Our target was a carboxypeptidase regulatory-like domain-containing protein from Planctomycetaceae, possibly a single domain of it. The site consisted mostly of loops, with a few strand and helix residues.

Target sequence: MNSFIRPRLAGAVLLALFISAGCGGKSEDLPETVAVSGVVTYKGNPVPEATIMLYPVQGRKPASGRSDAEGKFTLTTFNKDDGALPGEHQVTVNAFQSTPEGVSMKSSIPTKYSNPSSSPLKVTVSETEPELKLELTD

Starting nanobody: EVQLVESGGGLVQPGGSLTLSCAASGSLSSYLATAWYRQAPGKKRELVAGITGNGVTRYADSVKGRFTISRDNAKNSVYLQMNSLRAEDTAVYYCAVVGYGDDDKIHWGQGTLVTVSS

Modelled complex:
């Protein structure tokens, strides 16, 4: 009875665990924020170069962002793209017409969105809703 | 109707600085935005900078990084800090307010002359 035994080389790979002790940027003075992105449209069209502001109902630091050519934005409160404070926010959107001859202060969207007192936009910032849809109407 | 009075214009050397002020006789919070326009000799009046009631700013590309608009609601005033002035900044500068809604009327001040010359 011939038994074929295959020798298996067990290579011991020494895994060096590199513990990175770099706890950079730990700030205990800044409230936690939630990363937020979104898109802004008016009558189904992207609103480019819009300034979006989120004013927290609780808390004092607004979040802000600017939309790109596709109407997409990210929000910043304290550090770039860190989002907004969690909870309810009043939202404003400001967008202005541009021409080849220069810039304008004429609004490209209904002006009710430009003032916290008049804007109908409210959102709730939470970790479960990381993307906002701002659909502007007349 | 609101009256707008500009001040702070004058003669300044290239690379110099000026601060323009605009005092309003009525509440600026009644308007969408307050702005500075300018008109150089032989040119159309153009937007320089604007600021909304909630502090959103807009600048002409030619002044971005050199000029700063600010607003003091308690004083009913708007300011234009102009730094690193160039000869092409020579113009009459007008304070203006822009209304809400479909009305795109612009209400103008009388203007203040800024001359940038060696």
């Amino acid at each position: 009875m011939n038994s074929f035994i295959r020798p298996r080389l067990a290579g011991a790979v020494l895994l060096a665990l590199f513990i990175s002790a770099g706890c950079g940027g730990k700030s205990e003075d800044l409230p936690e924020t939630v990363a937020v992105s979104g898109v802004v449209t008016y009558k189904g069209n992207p609103v480019p170069e819009a300034t979006i502001m989120l004013y927290p109902v609780q808390g004092r630091k607004p979040a802000s962002g600017r939309s790109d050519a596709e109407g997409k934005f990210t929000l910043t409160t304290f550090n770039k793209d860190d989002g907004a404070l969690p909870g309810e926010h009043q939202v404003t959107v400001n967008a202005f017409q541009s021409t080849p001859e220069g810039v304008s202060m004429k609004s490209s969207i209904p002006t009710k969105y430009s003032n916290p007192s008049s804007s109908p936009l409210k959102v709730t910032v939470s970790e479960t809703e990381p993307e906002l849809k701002l659909e502007l109407t007349d | 109707e609101v009256q707008l009075v500009e001040s702070g214009g004058g003669l300044v050397q290239p690379g110099g600085s000026l601060t323009l002020s605009c005092a309003a006789s009525g509440s600026l919070s009644s308007y969408l935005a307050t702005a500075w326009y300018r008109q150089a000799p032989g040119k159309k009046r153009e937007l320089v900078a604007g600021i909304t009631g909630n502090g959103v700013t807009r600048y002409a590309d030619s002044v971005k990084g050199r000029f700063t608009i600010s607003r003091d609601n308690a004083k009913n005033s708007v300011y234009l800090q102009m730094n690193s002035l160039r000869a092409e900044d020579t113009a009459v500068y007008y304070c203006a307010v822009v209304g809400y809604g479909d009305d795109d009327k612009i209400h103008w001040g009388q203007g203040t002359l800024v001359t940038v010359s060696s």

The structures, and whether binding rose or fell, were computed and never checked by experiment. Numbering runs sequentially along each chain and follows no antibody scheme.

At the start, the nanobody's CDR2 lay against the target's strands and the loop residues around F96. Framework L47 rested on target V103, S104 and M105, while CDR3 reached target K106, T111 and N115. This design was our first running best.

## Variant 1: position 58

With R58->S, in CDR2, computed binding went down sharply. The arginine had lain against target F96, V103 and M105, hydrogen bonding to S98 and the backbones of Q97 and S104. Serine was probably too short to cover that patch, although the variant could not be placed reliably on the target.

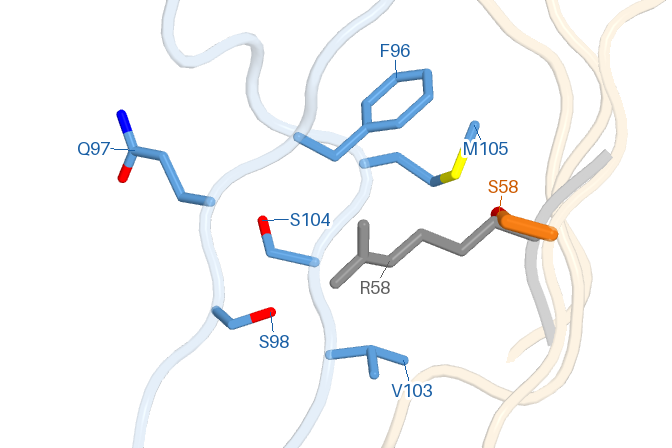
R58->S overlaid on the earlier pose, with the old side chain gray, the new one orange and target residues, including F96, V103 and M105, blue. Here and below, any dashes link polar atoms that lie close in one sampled model; the text follows the consensus of the predictions, so the two can differ.

## Variant 2: positions 32 and 58

L32->G/R58->P was predicted to destabilize the complex severely, and no dependable pose emerged. L32, in CDR1, had only grazed target M105, T111 and S114. Losing the arginine's contacts could explain the drop, but glycine and proline can also disturb a backbone, and their effects were not separated.

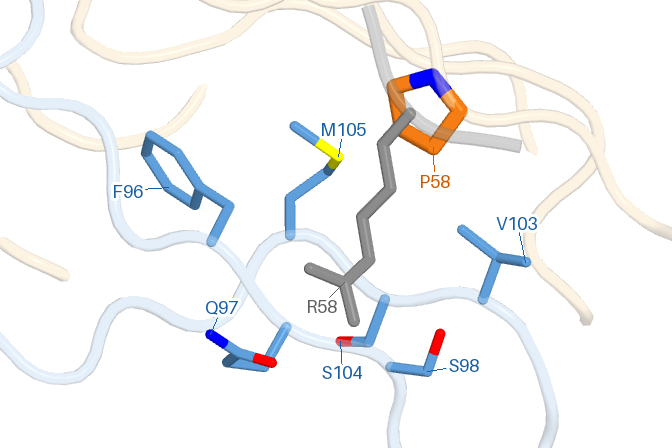
R58->P beside target F96, V103 and M105.

## Variant 3: positions 52 and 100

T52->I/Y100->F was expected to hurt badly. T52 in CDR2 had touched target F96, while Y100 in CDR3 had leaned on target T111 and hydrogen bonded to N115. With the new arrangement uncertain, either extra bulk at 52 or the missing hydroxyl at 100 could have contributed.

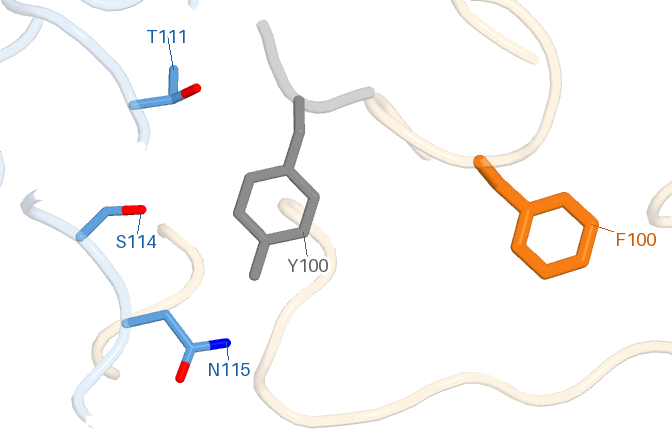
Y100->F overlaid on the earlier pose, near target T111, S114 and N115.

## Variant 4: position 98

V98->A, in CDR3, sent computed binding far down and left no trustworthy pose. The valine had only brushed target M105, so contacts hardly explained a loss this large. It may have supported the shape of CDR3.

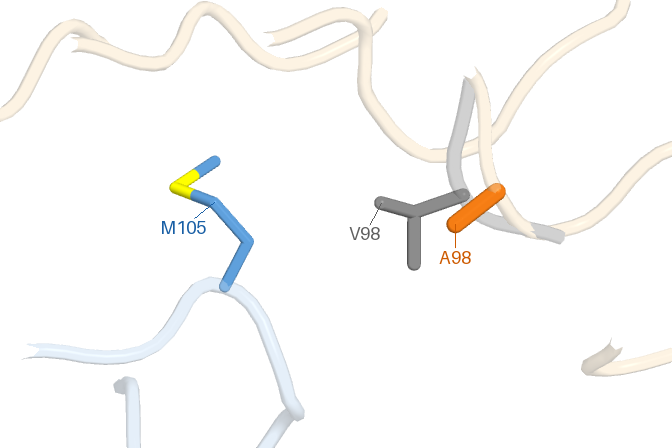
V98->A overlaid on the earlier pose, near target M105.

## Variant 5: position 58

R58->T was predicted to destabilize the complex greatly, with no reliable placement. Threonine offers a methyl group more than serine, but presumably still lacked the reach to cover target F96 and M105.

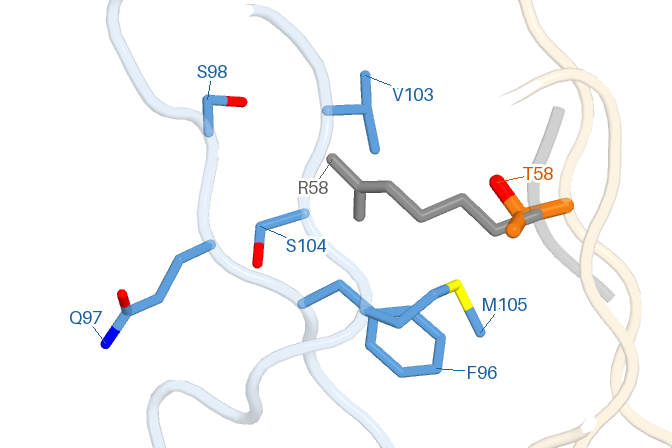
R58->T beside target F96, S104 and M105.

## Variant 6: position 54

For N54->L, in CDR2, computed binding fell steeply. The asparagine had hydrogen bonded to target Y55 and T92. Leucine is similar in size but has no polar group to make those bonds, a likely reason that no convincing pose appeared.

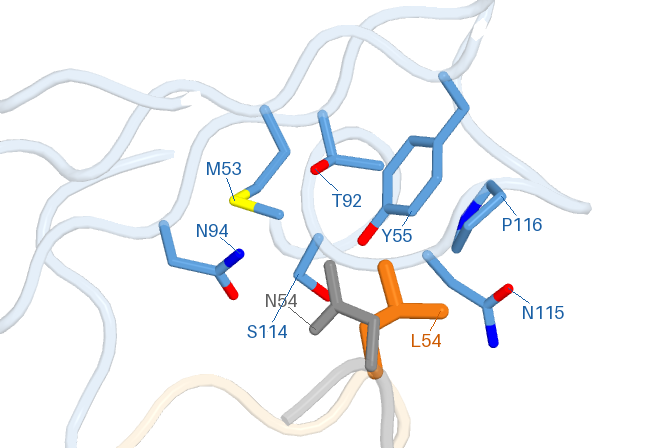
N54->L overlaid on the earlier pose, near target Y55, T92 and N94.

## Variant 7: position 100

Y100->V was expected to hurt greatly, and its pose was unresolved. A short, branched side chain could not replace the hydrogen bond to target N115 and probably covered less of T111.

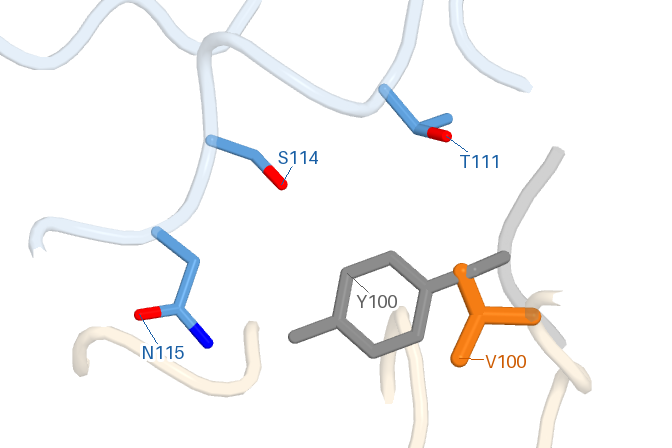
Y100->V overlaid on the earlier pose, near target T111 and N115.

## Variant 8: position 100

With Y100->F alone, computed binding went far down, again without a credible pose. The ring remained and only the hydroxyl was gone, suggesting that the bond to target N115 mattered in this design. This mutation could have accounted for variant 3, leaving the effect of T52->I unknown.

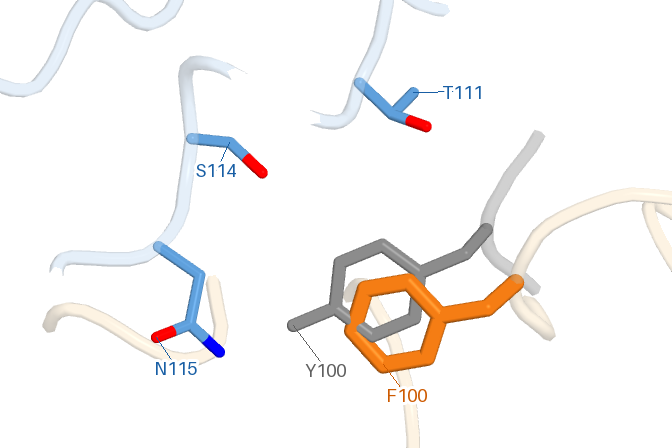
Y100->F overlaid on the earlier pose, beside target T111, S114 and N115.

## Variant 9: positions 56 and 58

V56->T/R58->Y was predicted to be strongly destabilizing. V56, in CDR2, had sat against target T51 and N94. Threonine made that position more polar, while tyrosine replaced a flexible arginine with a rigid ring. No reliable structure emerged, and the blame could not be divided.

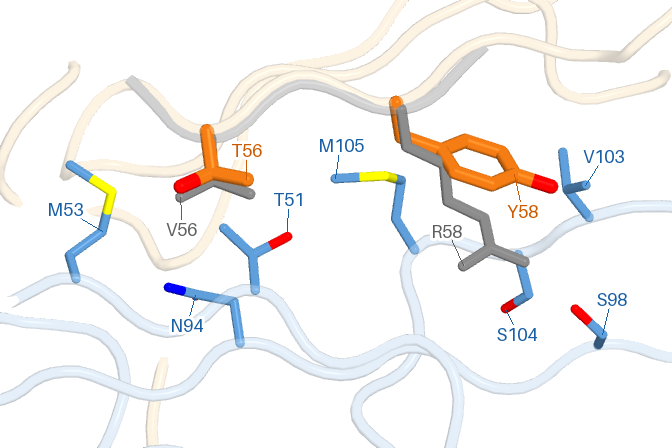
V56->T/R58->Y overlaid on the earlier pose, near target T51, N94, V103 and M105.

## Variant 10: position 32

With L32->Y, computed binding went up, and this became the running best. Where leucine had made glancing contact, tyrosine settled against target S107, T111 and S114, so the larger ring probably filled unused space on a polar surface. Binder N54 also exchanged its hydrogen bond to target Y55 for one to N94.

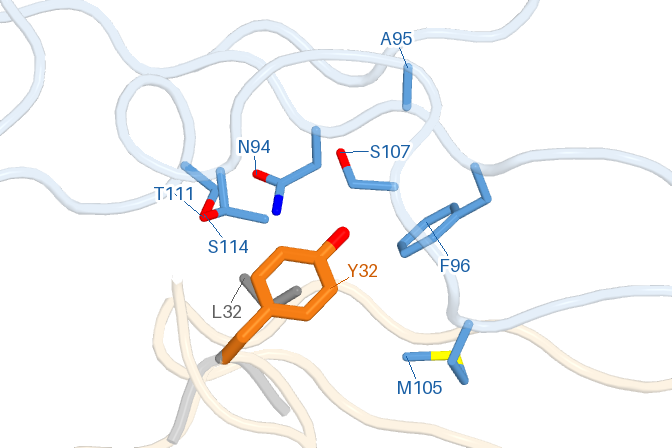
L32->Y beside target M105, S107, T111 and S114.

## Variant 11: positions 58 and 104

R58->Q/D104->Q, added to the Y32 design, was predicted to stabilize the complex, and both mutations were carried forward. Q58 stayed against target F96 and M105 but gave up V103 and the bond to the S104 backbone. In CDR3, binder D104 had by now only skimmed target K106, whereas Q104 lay against target K106, S107 and T111 and hydrogen bonded to the S107 backbone. The longer, neutral side chain at 104 plausibly helped, but neither mutation was tested alone.

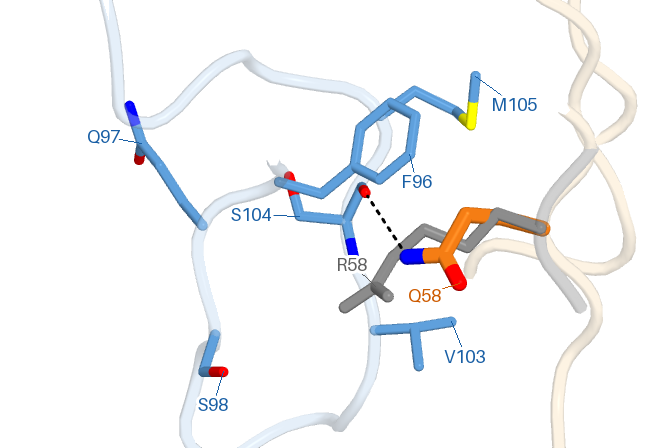
R58->Q beside target F96, V103, S104 and M105.

## Variant 12: position 98

V98->I was expected to help and joined the running best. One extra carbon turned a marginal touch on target M105 into real packing. Together with the alanine result, this suggested that hydrophobic bulk suited the position. Elsewhere, binder N54 gained contact with target P116, and binder I106 lost contact with target K106.

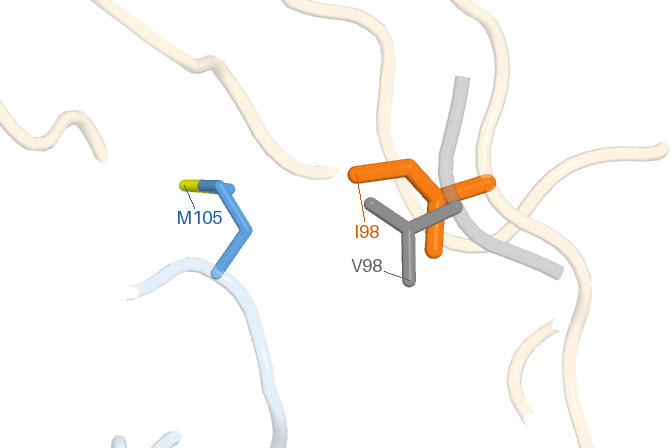
V98->I beside target M105.

## Variant 13: positions 54 and 100

Computed binding went down with N54->Y/Y100->Q. Y54 rested on target N115 and P116 but lacked the asparagine's hydrogen bonds to T92, N94 and the S114 backbone. Q100 traded ring packing on target T111 and N115 for a hydrogen bond to T111. Either exchange could have been costly, even though binder I106 regained target K106.

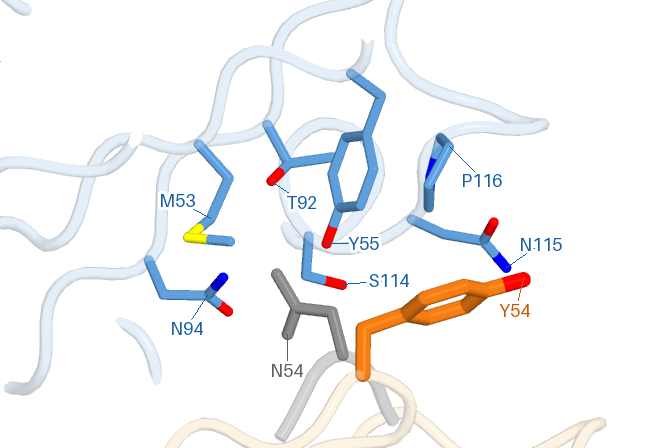
N54->Y among target T92, N94, N115 and P116.

## Variant 14: position 33

A33->D, in CDR1, was predicted to destabilize the complex severely. The alanine had sat just within reach of target M105. A charge beside that hydrophobic side chain was probably hard to bury, though there was no dependable pose to check this against.

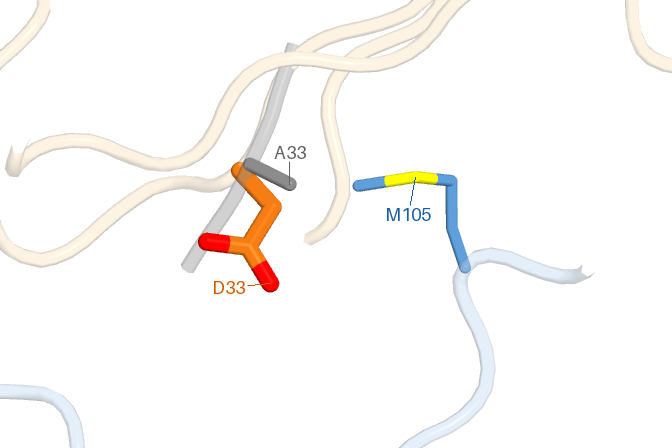
A33->D overlaid on the earlier pose, near target M105.

## Variant 15: positions 56 and 100

V56->T/Y100->N was expected to hurt. T56 kept target N94 and F96 but lost T51, while N100 lost target N115 and scarcely reached T111. Binder N54 also let go of target S114 and P116. New hydrogen bonds from binder S29, Y32 and T52 apparently did not make up for these losses.

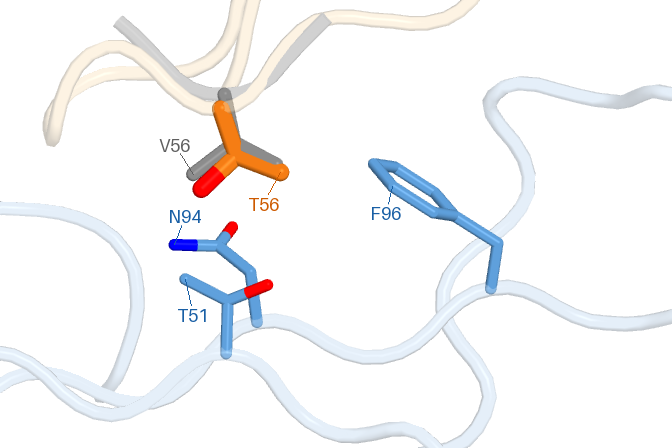
V56->T beside target T51, N94 and F96.

## Variant 16: position 50

G50->I, in CDR2, lowered computed binding. Glycine had hardly met target M105, whereas isoleucine pressed on both F96 and M105, and binder A35 and Y37 also engaged that methionine. However, binder L47 lost target S104 and M105, and binder N54 lost its bond to the target's S114 backbone. The added bulk may have shifted a fit that was already snug.

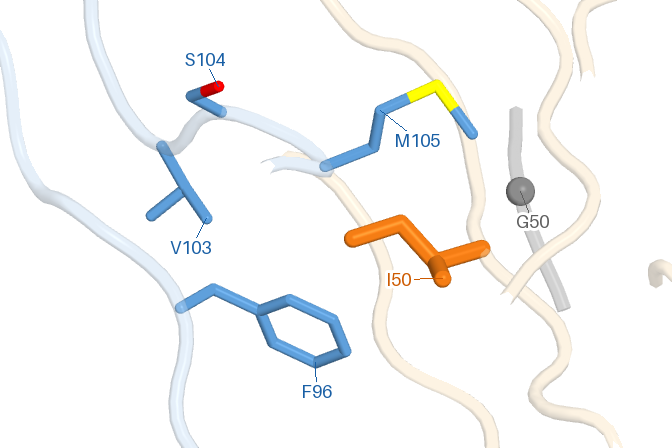
G50->I beside target F96, S104 and M105.

## Variant 17: position 51

I51->W, also in CDR2, was predicted to destabilize the complex. Both side chains only grazed target M105, while binder Y32 gained a bond to that residue's backbone and binder I106 regained target K106. The contacts did not explain the decline.

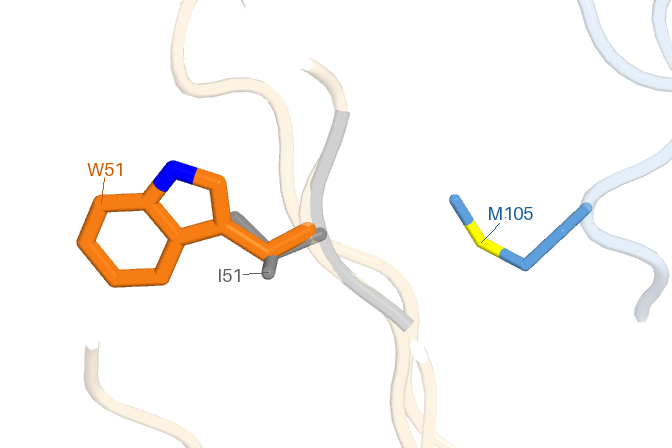
I51->W near target M105.

## What this target wanted

The overall best was variant 12, carrying L32->Y/R58->Q/V98->I/D104->Q. Its predicted binding was far better than that of the starting design, and its interface was modelled with confidence.

Final sequence: EVQLVESGGGLVQPGGSLTLSCAASGSLSSYYATAWYRQAPGKKRELVAGITGNGVTQYADSVKGRFTISRDNAKNSVYLQMNSLRAEDTAVYYCAVIGYGDDQKIHWGQGTLVTVSS

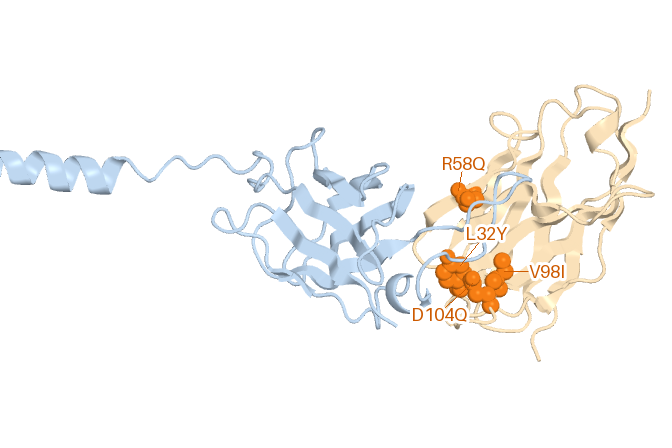
The final complex, with the target pale blue, the binder pale orange and the side chains changed from the start as orange spheres.

The predictions favored a binder that covered target F96 and M105, using L47, T52, V56, a hydrophobic isoleucine at 98 and a long, flexible side chain at 58. In the final model, Q58 also hydrogen bonded to the target's S104 backbone. Around target T111, they favored tyrosines at binder positions 32 and 100, a backbone hydrogen bond from G101, and glutamine at 104, which was tested only alongside Q58. At binder position 54, they favored a compact, polar asparagine able to bond to target T92, N94 and the S114 backbone.

They argued against short side chains at binder position 58, shrinking 98, replacing N54 or Y100, placing a negative charge at 33, and adding bulk at 50 or 51.